Scientist: The site on this ASCH domain-containing protein from Eubacteriales mixes greasy leucines with polar and charged groups, spread over strands and loops. A nanobody has to cover the former without leaving the latter short of hydrogen bonds.

The target sequence is: MLHEMRLKPDPFEGIEAGKKKIEFRLWDEKRRLIKPGDKILFTNTDTGQNILTYVVDIHKADSFVQLKEVLVKKNLIEENDFEPSTMLKYYSSEEEKEYGVVGVEIALLSD

The starting nanobody is: QVQLVESGGGLVQPGRSLRLSCAASGYTLRKYLTAWYRQAPGKQRELVASIFIASLIEYADSVKGRFTISRDNGKNTVYLQMNSLKPEDTAVYYCNVGTGYYWGQGTQVTVSS

Here is the predicted structure of the unmutated complex.
Amino acid sequence: MLHEMRLKPDPFEGIEAGKKKIEFRLWDEKRRLIKPGDKILFTNTDTGQNILTYVVDIHKADSFVQLKEVLVKKNLIEENDFEPSTMLKYYSSEEEKEYGVVGVEIALLSD
Amino acid sequence: QVQLVESGGGLVQPGRSLRLSCAASGYTLRKYLTAWYRQAPGKQRELVASIFIASLIEYADSVKGRFTISRDNGKNTVYLQMNSLKPEDTAVYYCNVGTGYYWGQGTQVTVSS
Repeated sequence: MLHEMRLKPDPFEGIEAGKKKIEFRLWDEKRRLIKPGDKILFTNTDTGQNILTYVVDIHKADSFVQLKEVLVKKNLIEENDFEPSTMLKYYSSEEEKEYGVVGVEIALLSD
Repeated sequence: QVQLVESGGGLVQPGRSLRLSCAASGYTLRKYLTAWYRQAPGKQRELVASIFIASLIEYADSVKGRFTISRDNGKNTVYLQMNSLKPEDTAVYYCNVGTGYYWGQGTQVTVSS
């Protein structure tokens, strides 16, 4: 299945460079459709450029704080790679509690 | 300035072929999902075909087996080869780059006896 998602330039460039391997979102109705082996087409919100990725795994938690703890224990990110409070720019605490959260583990697909 | 130039439309009889071209300047098309859409009078714009990489090429069911999308990276151009044209293929065809970000002005295709 193909999913479409938008990214601001900095995280988009992180995927392009192979440095960003986890995409953080609410575990909302749209994200609950994403499964390992699916594809995600990301669009850069500034340029319209695209990157194609495949889903390596889905990591769920009740909060971004808990998700970070899980991913650090799995050696998928380092402690300084993600600050959960930055997600408040995009999601309210009420939404986080209502939906839970997800780290979508991705790998770049290219020619 | 970034521009898309569509060409290759026209009036043809049923059963004939046309090849549409979308040449881009200011974009490297390989970095973008590129698509052809069409819009007939009184209808919504619909996806005809899209291409990003070899493993991500899609066609509308109504055109499968008749239309082929391709890209020439050296010419920075996307093509739509339209074979076995039918009256219901009559529409304005639009090139789209970046999943809705950039649109050409469209080229008319009319299939009529």

Colleague: Every structure and every shift in binding here comes from computation, not measurement. Residues are numbered sequentially along each chain, not by an antibody scheme. All swaps are in the binder, and each step is compared with the incumbent, the best design so far.

Scientist: What about glycine in place of Tyr32 and arginine in place of Leu56?

Colleague: Tyr32, in CDR1, rests against target Gly48 and Gln49, and Leu56, in CDR2, against target Leu2 and Leu52. The variant is far less likely to bind, by the model, and has no reliable pose. Losing a ring or putting charge among leucines could each be responsible.

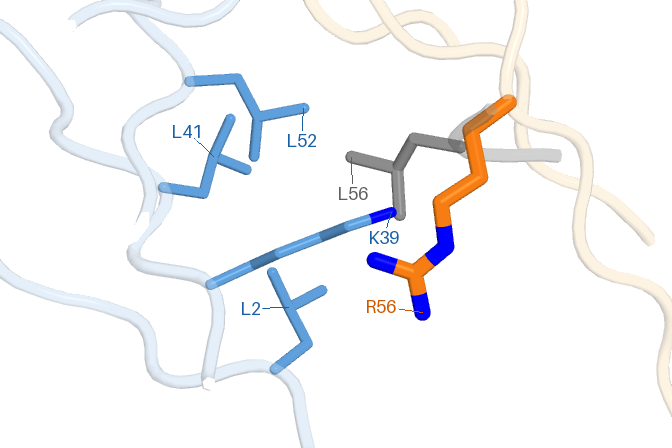
Arginine in place of Leu56, overlaid on the earlier pose near target Leu2 and Leu52, with the old side chain gray, the new one orange and target residues blue. Each close-up shows one of several predicted models, with close polar atoms joined by dashes; a bond that most other predictions lack is treated as absent in the text.

Scientist: And histidine in place of Tyr32, with valine in place of Leu33?

Colleague: Leu33 touches target Leu41, and its backbone hydrogen-bonds to target Asn50. The predicted effect is strongly negative. The placement becomes uncertain, but both replacements are smaller and may leave gaps.

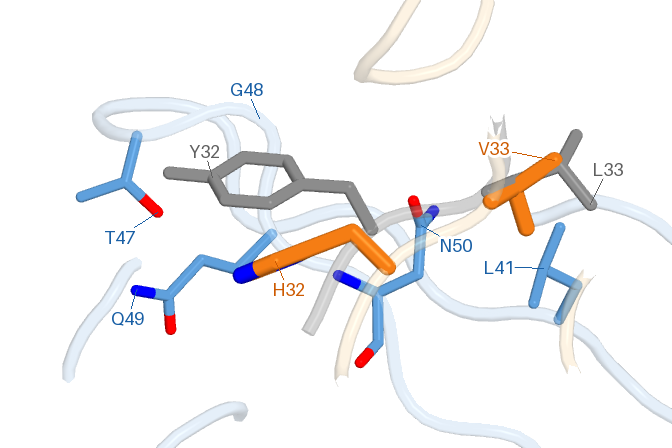
Histidine and valine in place of Tyr32 and Leu33, overlaid on the earlier pose near target Leu41 and Gln49.

Scientist: Suppose the only swap is tyrosine in place of Leu33, against target Leu41.

Colleague: That is expected to hurt badly. No dependable complex emerges; perhaps the space suited to leucine cannot take a larger, polar-tipped ring.

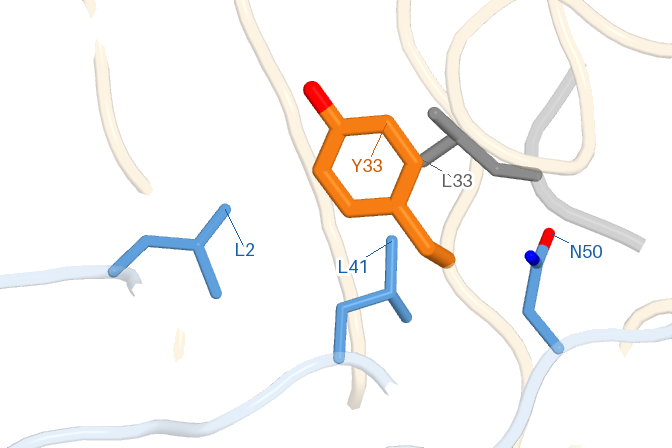
Tyrosine in place of Leu33, with target Leu2, Leu41 and Asn50.

Scientist: How about arginine in place of Tyr32 and methionine in place of Tyr101?

Colleague: Tyr101, in CDR3, lies across target Thr43, Thr45, Thr47 and Gly48, hydrogen-bonding to the target's Arg6 and its Asn44 and Thr45 backbone. This design is predicted to bind far more weakly, with no trustworthy pose. Methionine lacks the ring and hydroxyl, though either swap could be at fault.

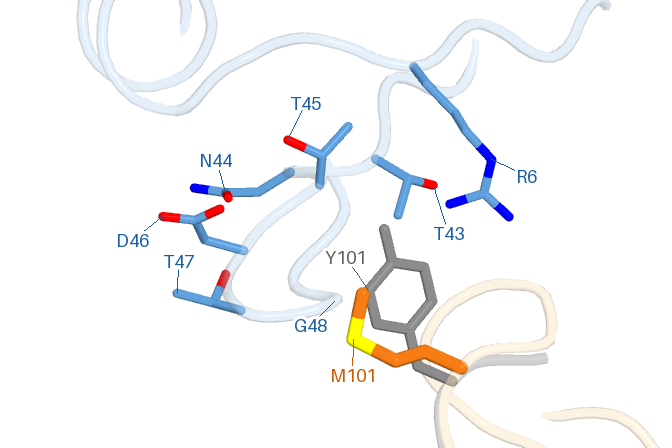
Methionine in place of Tyr101, with target Arg6 and Thr43 through Gly48.

Scientist: Take leucine in place of Lys31 and tyrosine in place of Glu58.

Colleague: Lys31, in CDR1, leans on target Gln49 and pairs backbones with target Asn50, while Glu58, in CDR2, grazes target Leu2. The pair is predicted to diminish binding greatly. Without a settled pose, contacts cannot explain why.

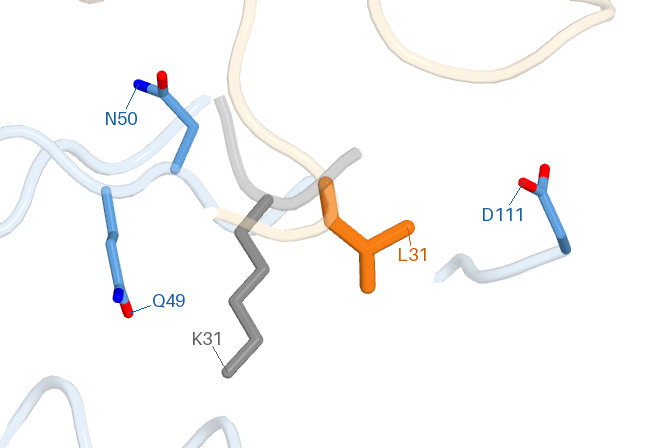
Leucine in place of Lys31, overlaid on the earlier pose near target Gln49 and Asn50.

Scientist: What does leucine in place of Tyr32 do alone, beside target Gly48 and Gln49?

Colleague: Binding becomes much less likely, by the model, and the nanobody cannot be placed reliably. Hydrophobicity seems insufficient here; a flat ring may fit better over the backbone that glycine leaves exposed.

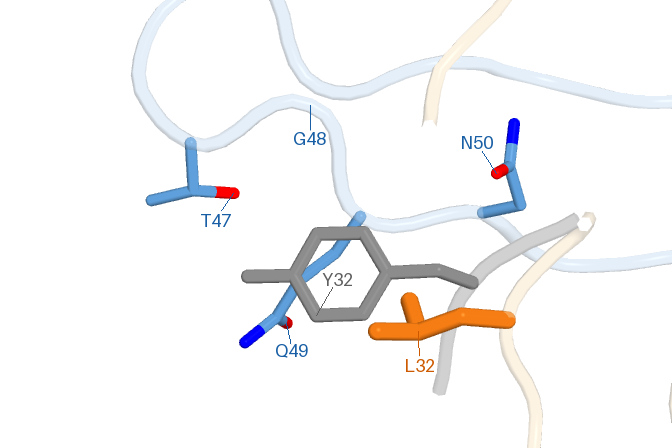
Leucine in place of Tyr32, overlaid on the earlier pose near target Gly48 and Gln49.

Scientist: Now valine in place of Tyr32, phenylalanine in place of both Leu33 and Tyr101, and methionine in place of Phe52?

Colleague: Binder Phe52, in CDR2, covers target Leu41, Asn50, Ile51 and Leu52, so all four are contact residues. The predicted effect is heavily negative. There is no credible pose, and no single swap can be blamed.

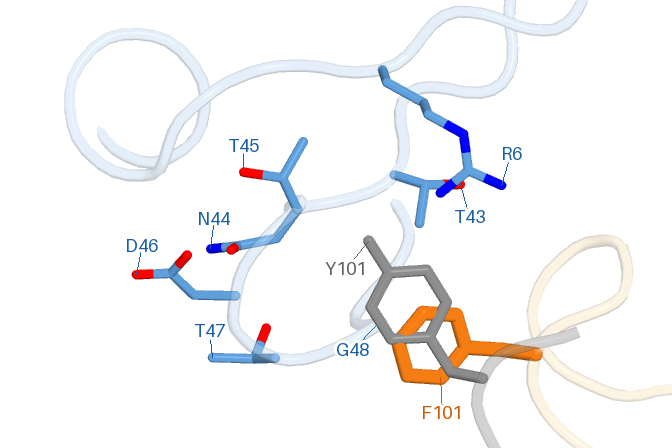
Phenylalanine in place of Tyr101, with target Arg6 and Thr43 through Gly48.

Scientist: What about arginine in place of Ala54 and valine in place of Thr99?

Colleague: Ala54, in CDR2, brushes target Asp111, and Thr99, in CDR3, skims target Glu4, Leu41, Thr43 and Asn50. The variant is predicted to bind more tightly and becomes the incumbent. Both new residues still touch only lightly. Binder Ile53 gains contact with target Leu109, while binder Tyr102 stops resting on target Thr47. Arginine may complement the nearby acid, or valine may suit the leucine, but the contacts don't settle it.

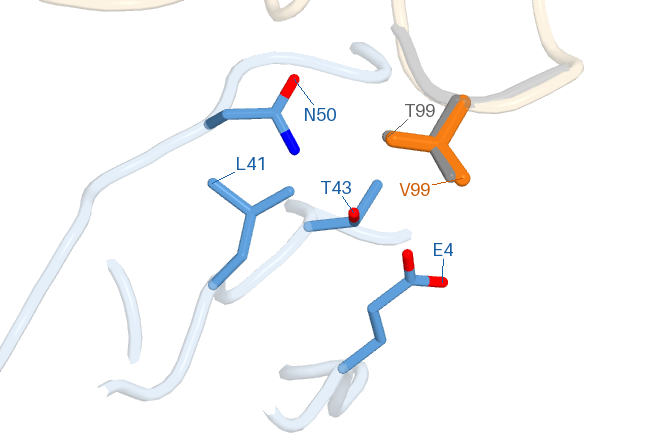
Valine in place of Thr99, with target Glu4, Leu41, Thr43 and Asn50.

Scientist: Next, aspartate in place of Thr28, asparagine in place of Ile53, glutamine in place of Ser55 and methionine in place of Glu58?

Colleague: Thr28, in CDR1, has no lasting contact. In CDR2, Ile53 meets target Leu52, Leu109, Ser110 and Asp111, Ser55's backbone bonds to target Lys39, and Glu58 grazes target Leu2. The set is expected to help, and all four carry forward. Asn53 keeps only target Asp111, Gln55 retains the backbone bond and adds target Leu109, and Met58 stays marginal. Target Leu41 trades binder Phe52 for binder Leu56, and Phe52 also leaves target Ile51. The loop may be settling better, though no swap earns individual credit.

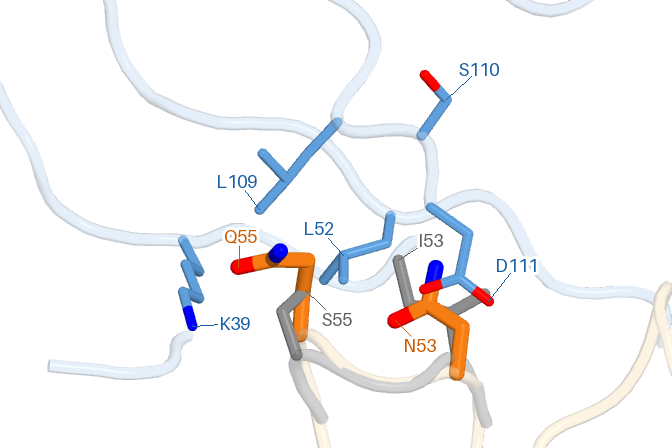
Asparagine and glutamine in place of Ile53 and Ser55, with target Lys39, Leu109 and Asp111.

Scientist: And proline in place of Tyr32, the ring on target Gly48 and Gln49?

Colleague: It is predicted to bind more weakly. Proline only skims target Gly48 and Asn50, and binder Arg54, Tyr101 and Tyr102 each lose a contact. Binder Tyr27 gains hydrogen bonds to the target backbone from Thr47 to Gln49, which may cushion the ring's loss.

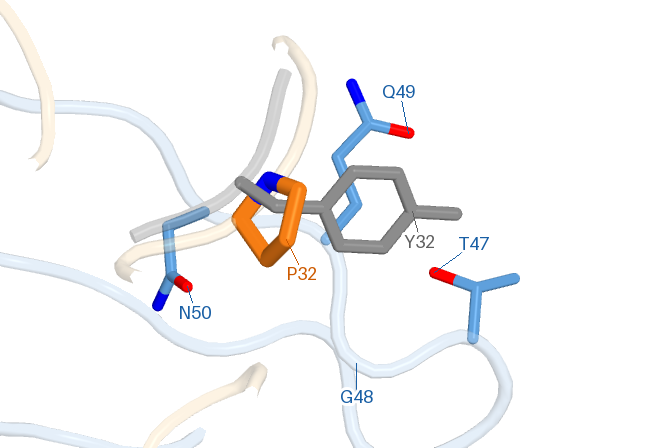
Proline in place of Tyr32, with target Thr47 through Asn50.

Scientist: At that same spot, what about arginine in place of Tyr32 by itself?

Colleague: That is predicted to diminish binding sharply. Arginine touches target Gln49 and bonds to the backbone of target Thr47, but binder Tyr102 loses its own bond there, and binder Tyr101 no longer rests on target Thr43 and Thr45. The new bond seems to come at CDR3's expense.

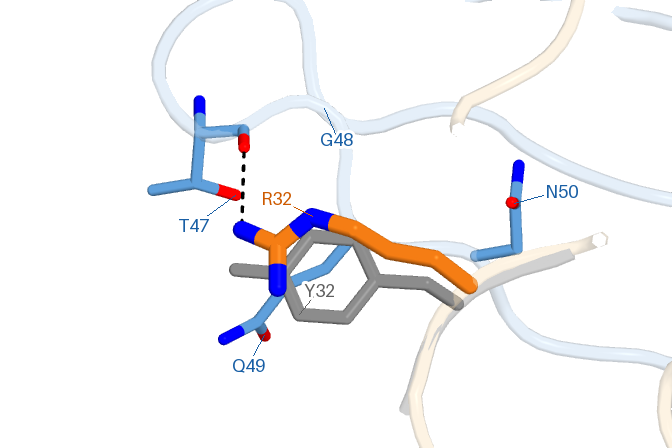
Arginine in place of Tyr32, with target Thr47 through Asn50.

Scientist: Consider valine in place of Leu56, leucine in place of Gly98, asparagine in place of Tyr101 and serine in place of Tyr102.

Colleague: Leu56 now meets target Leu2, Leu41 and Leu52. In CDR3, Gly98 brushes target Thr43, Gly48 and Asn50, while the tyrosines hold the target's threonine-rich turn. The predicted effect is very negative. Val56 loses target Leu41, Leu98 just reaches target Glu4, and neither Asn101 nor Ser102 keeps steady contact. Binder Phe52 and Val99 gain some packing, but the shortened side chains probably give up too much surface.

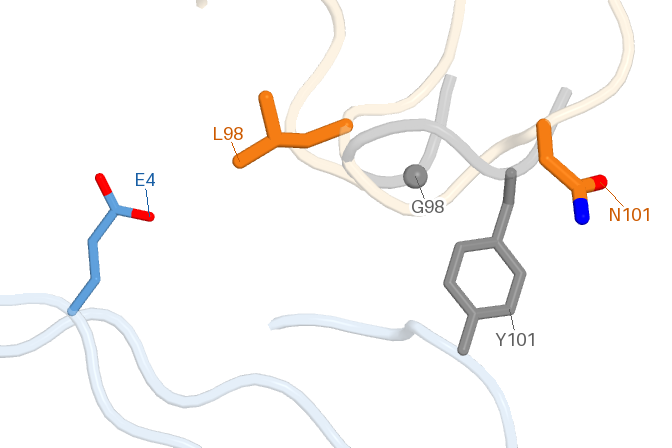
Asparagine and leucine in place of Tyr101 and Gly98 near target Glu4, with the old binder overlaid on the new pose.

Scientist: How do leucine in place of Lys31 and glutamate in place of Val99 fare?

Colleague: Lys31 still holds target Gln49 and Asn50, and Val99 sits lightly by target Glu4. These swaps are expected to hurt a great deal. Leu31 preserves lysine's contacts, but Glu99 brings negative charge close to target Glu4, and both CDR3 tyrosines lose contacts. Repulsion is plausible, although Leu31 also appears in an earlier poor variant.

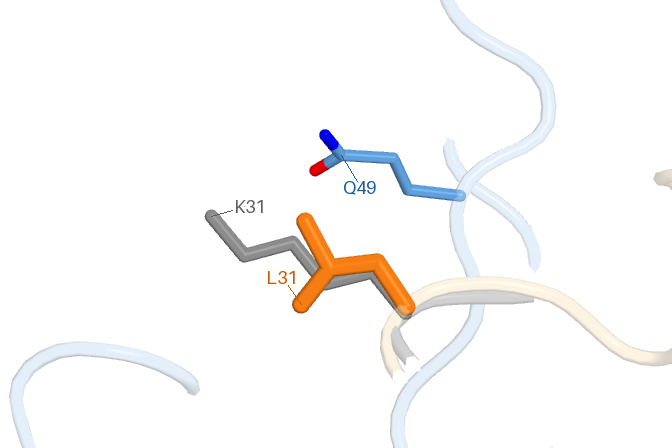
Leucine in place of Lys31, with target Gln49.

Scientist: And lysine in place of Arg54, with isoleucine in place of Val99?

Colleague: In the incumbent, Arg54 lies against target Asp111, making a salt bridge and a bond from its own backbone; Val99 touches lightly as before. Predicted binding is essentially unchanged, so the incumbent stays. Lysine keeps all but the salt bridge, and isoleucine skims the same neighbors. Conserving charge and hydrophobicity may be enough.

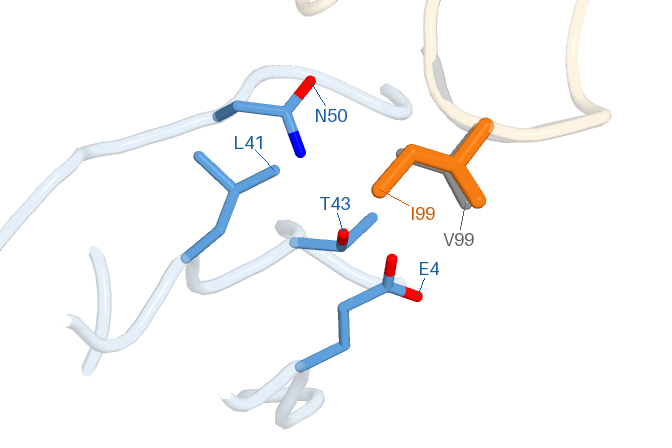
Isoleucine in place of Val99, with target Glu4, Leu41, Thr43 and Asn50.

Scientist: What of glutamate in place of both Lys31 and Leu33, tyrosine in place of Phe52 and aspartate in place of Asn53?

Colleague: The first three together cover target Leu41, Gln49, Asn50 and Leu52, and Asn53 touches target Asp111. By the model, this variant is far less likely to bind. Its pose is unresolved, but acids facing a leucine and an aspartate are plausible liabilities.

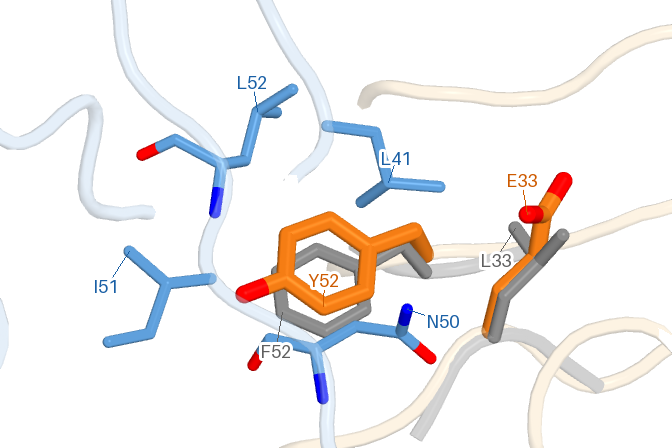
Tyrosine and glutamate in place of Phe52 and Leu33, overlaid on the earlier pose near target Leu41 and Leu52.

Scientist: What about phenylalanine in place of Gln55?

Colleague: Gln55 touches target Leu109 and bonds through its backbone to target Lys39. The swap is predicted to boost binding and is kept. Phenylalanine preserves both contacts, and binder Asn53 gains a hydrogen bond to the backbone of target Leu109, while binder Arg54 keeps only its salt bridge. A nonpolar ring probably suits that leucine better than an amide does.

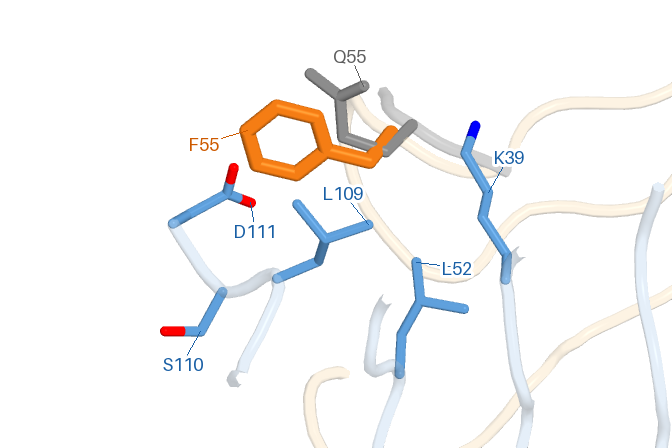
Phenylalanine in place of Gln55, with target Lys39, Leu109 and Asp111.

Scientist: Which design is best overall?

Colleague: The one carrying Asp28, Asn53, Arg54, Phe55, Met58 and Val99. It is predicted to bind far more tightly than the start, with a confidently modelled interface.

Its sequence is: QVQLVESGGGLVQPGRSLRLSCAASGYDLRKYLTAWYRQAPGKQRELVASIFNRFLIMYADSVKGRFTISRDNGKNTVYLQMNSLKPEDTAVYYCNVGVGYYWGQGTQVTVSS

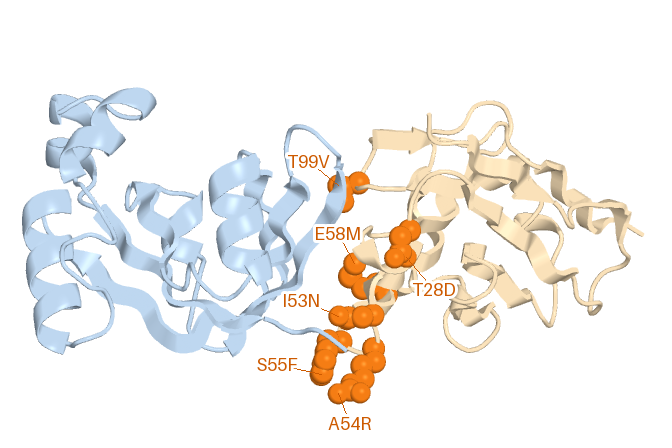
The whole final complex, with the target pale blue, the binder pale orange and side chains that differ from the start as orange spheres.

Scientist: So what does this target want from a binder?

Colleague: The predictions favor binder tyrosines at 32, 101 and 102 along the target's Thr43 to Gln49 stretch, with backbone bonds from binder Lys31 and Leu33 to target Asn50. They favor nonpolar Leu33, Phe52, Phe55, Leu56 and Met58 over the target's leucines, and an amide at 53 and a positive charge at 54 by the target's tail. Only binder positions 32, 33 and 55 are varied alone, so the rest is less certain. The predictions argue against replacing Tyr32 or putting tyrosine at 33 and, more tentatively, against shortening the CDR3 tyrosines, setting charges against the leucines or bringing acids near target Glu4 and Asp111.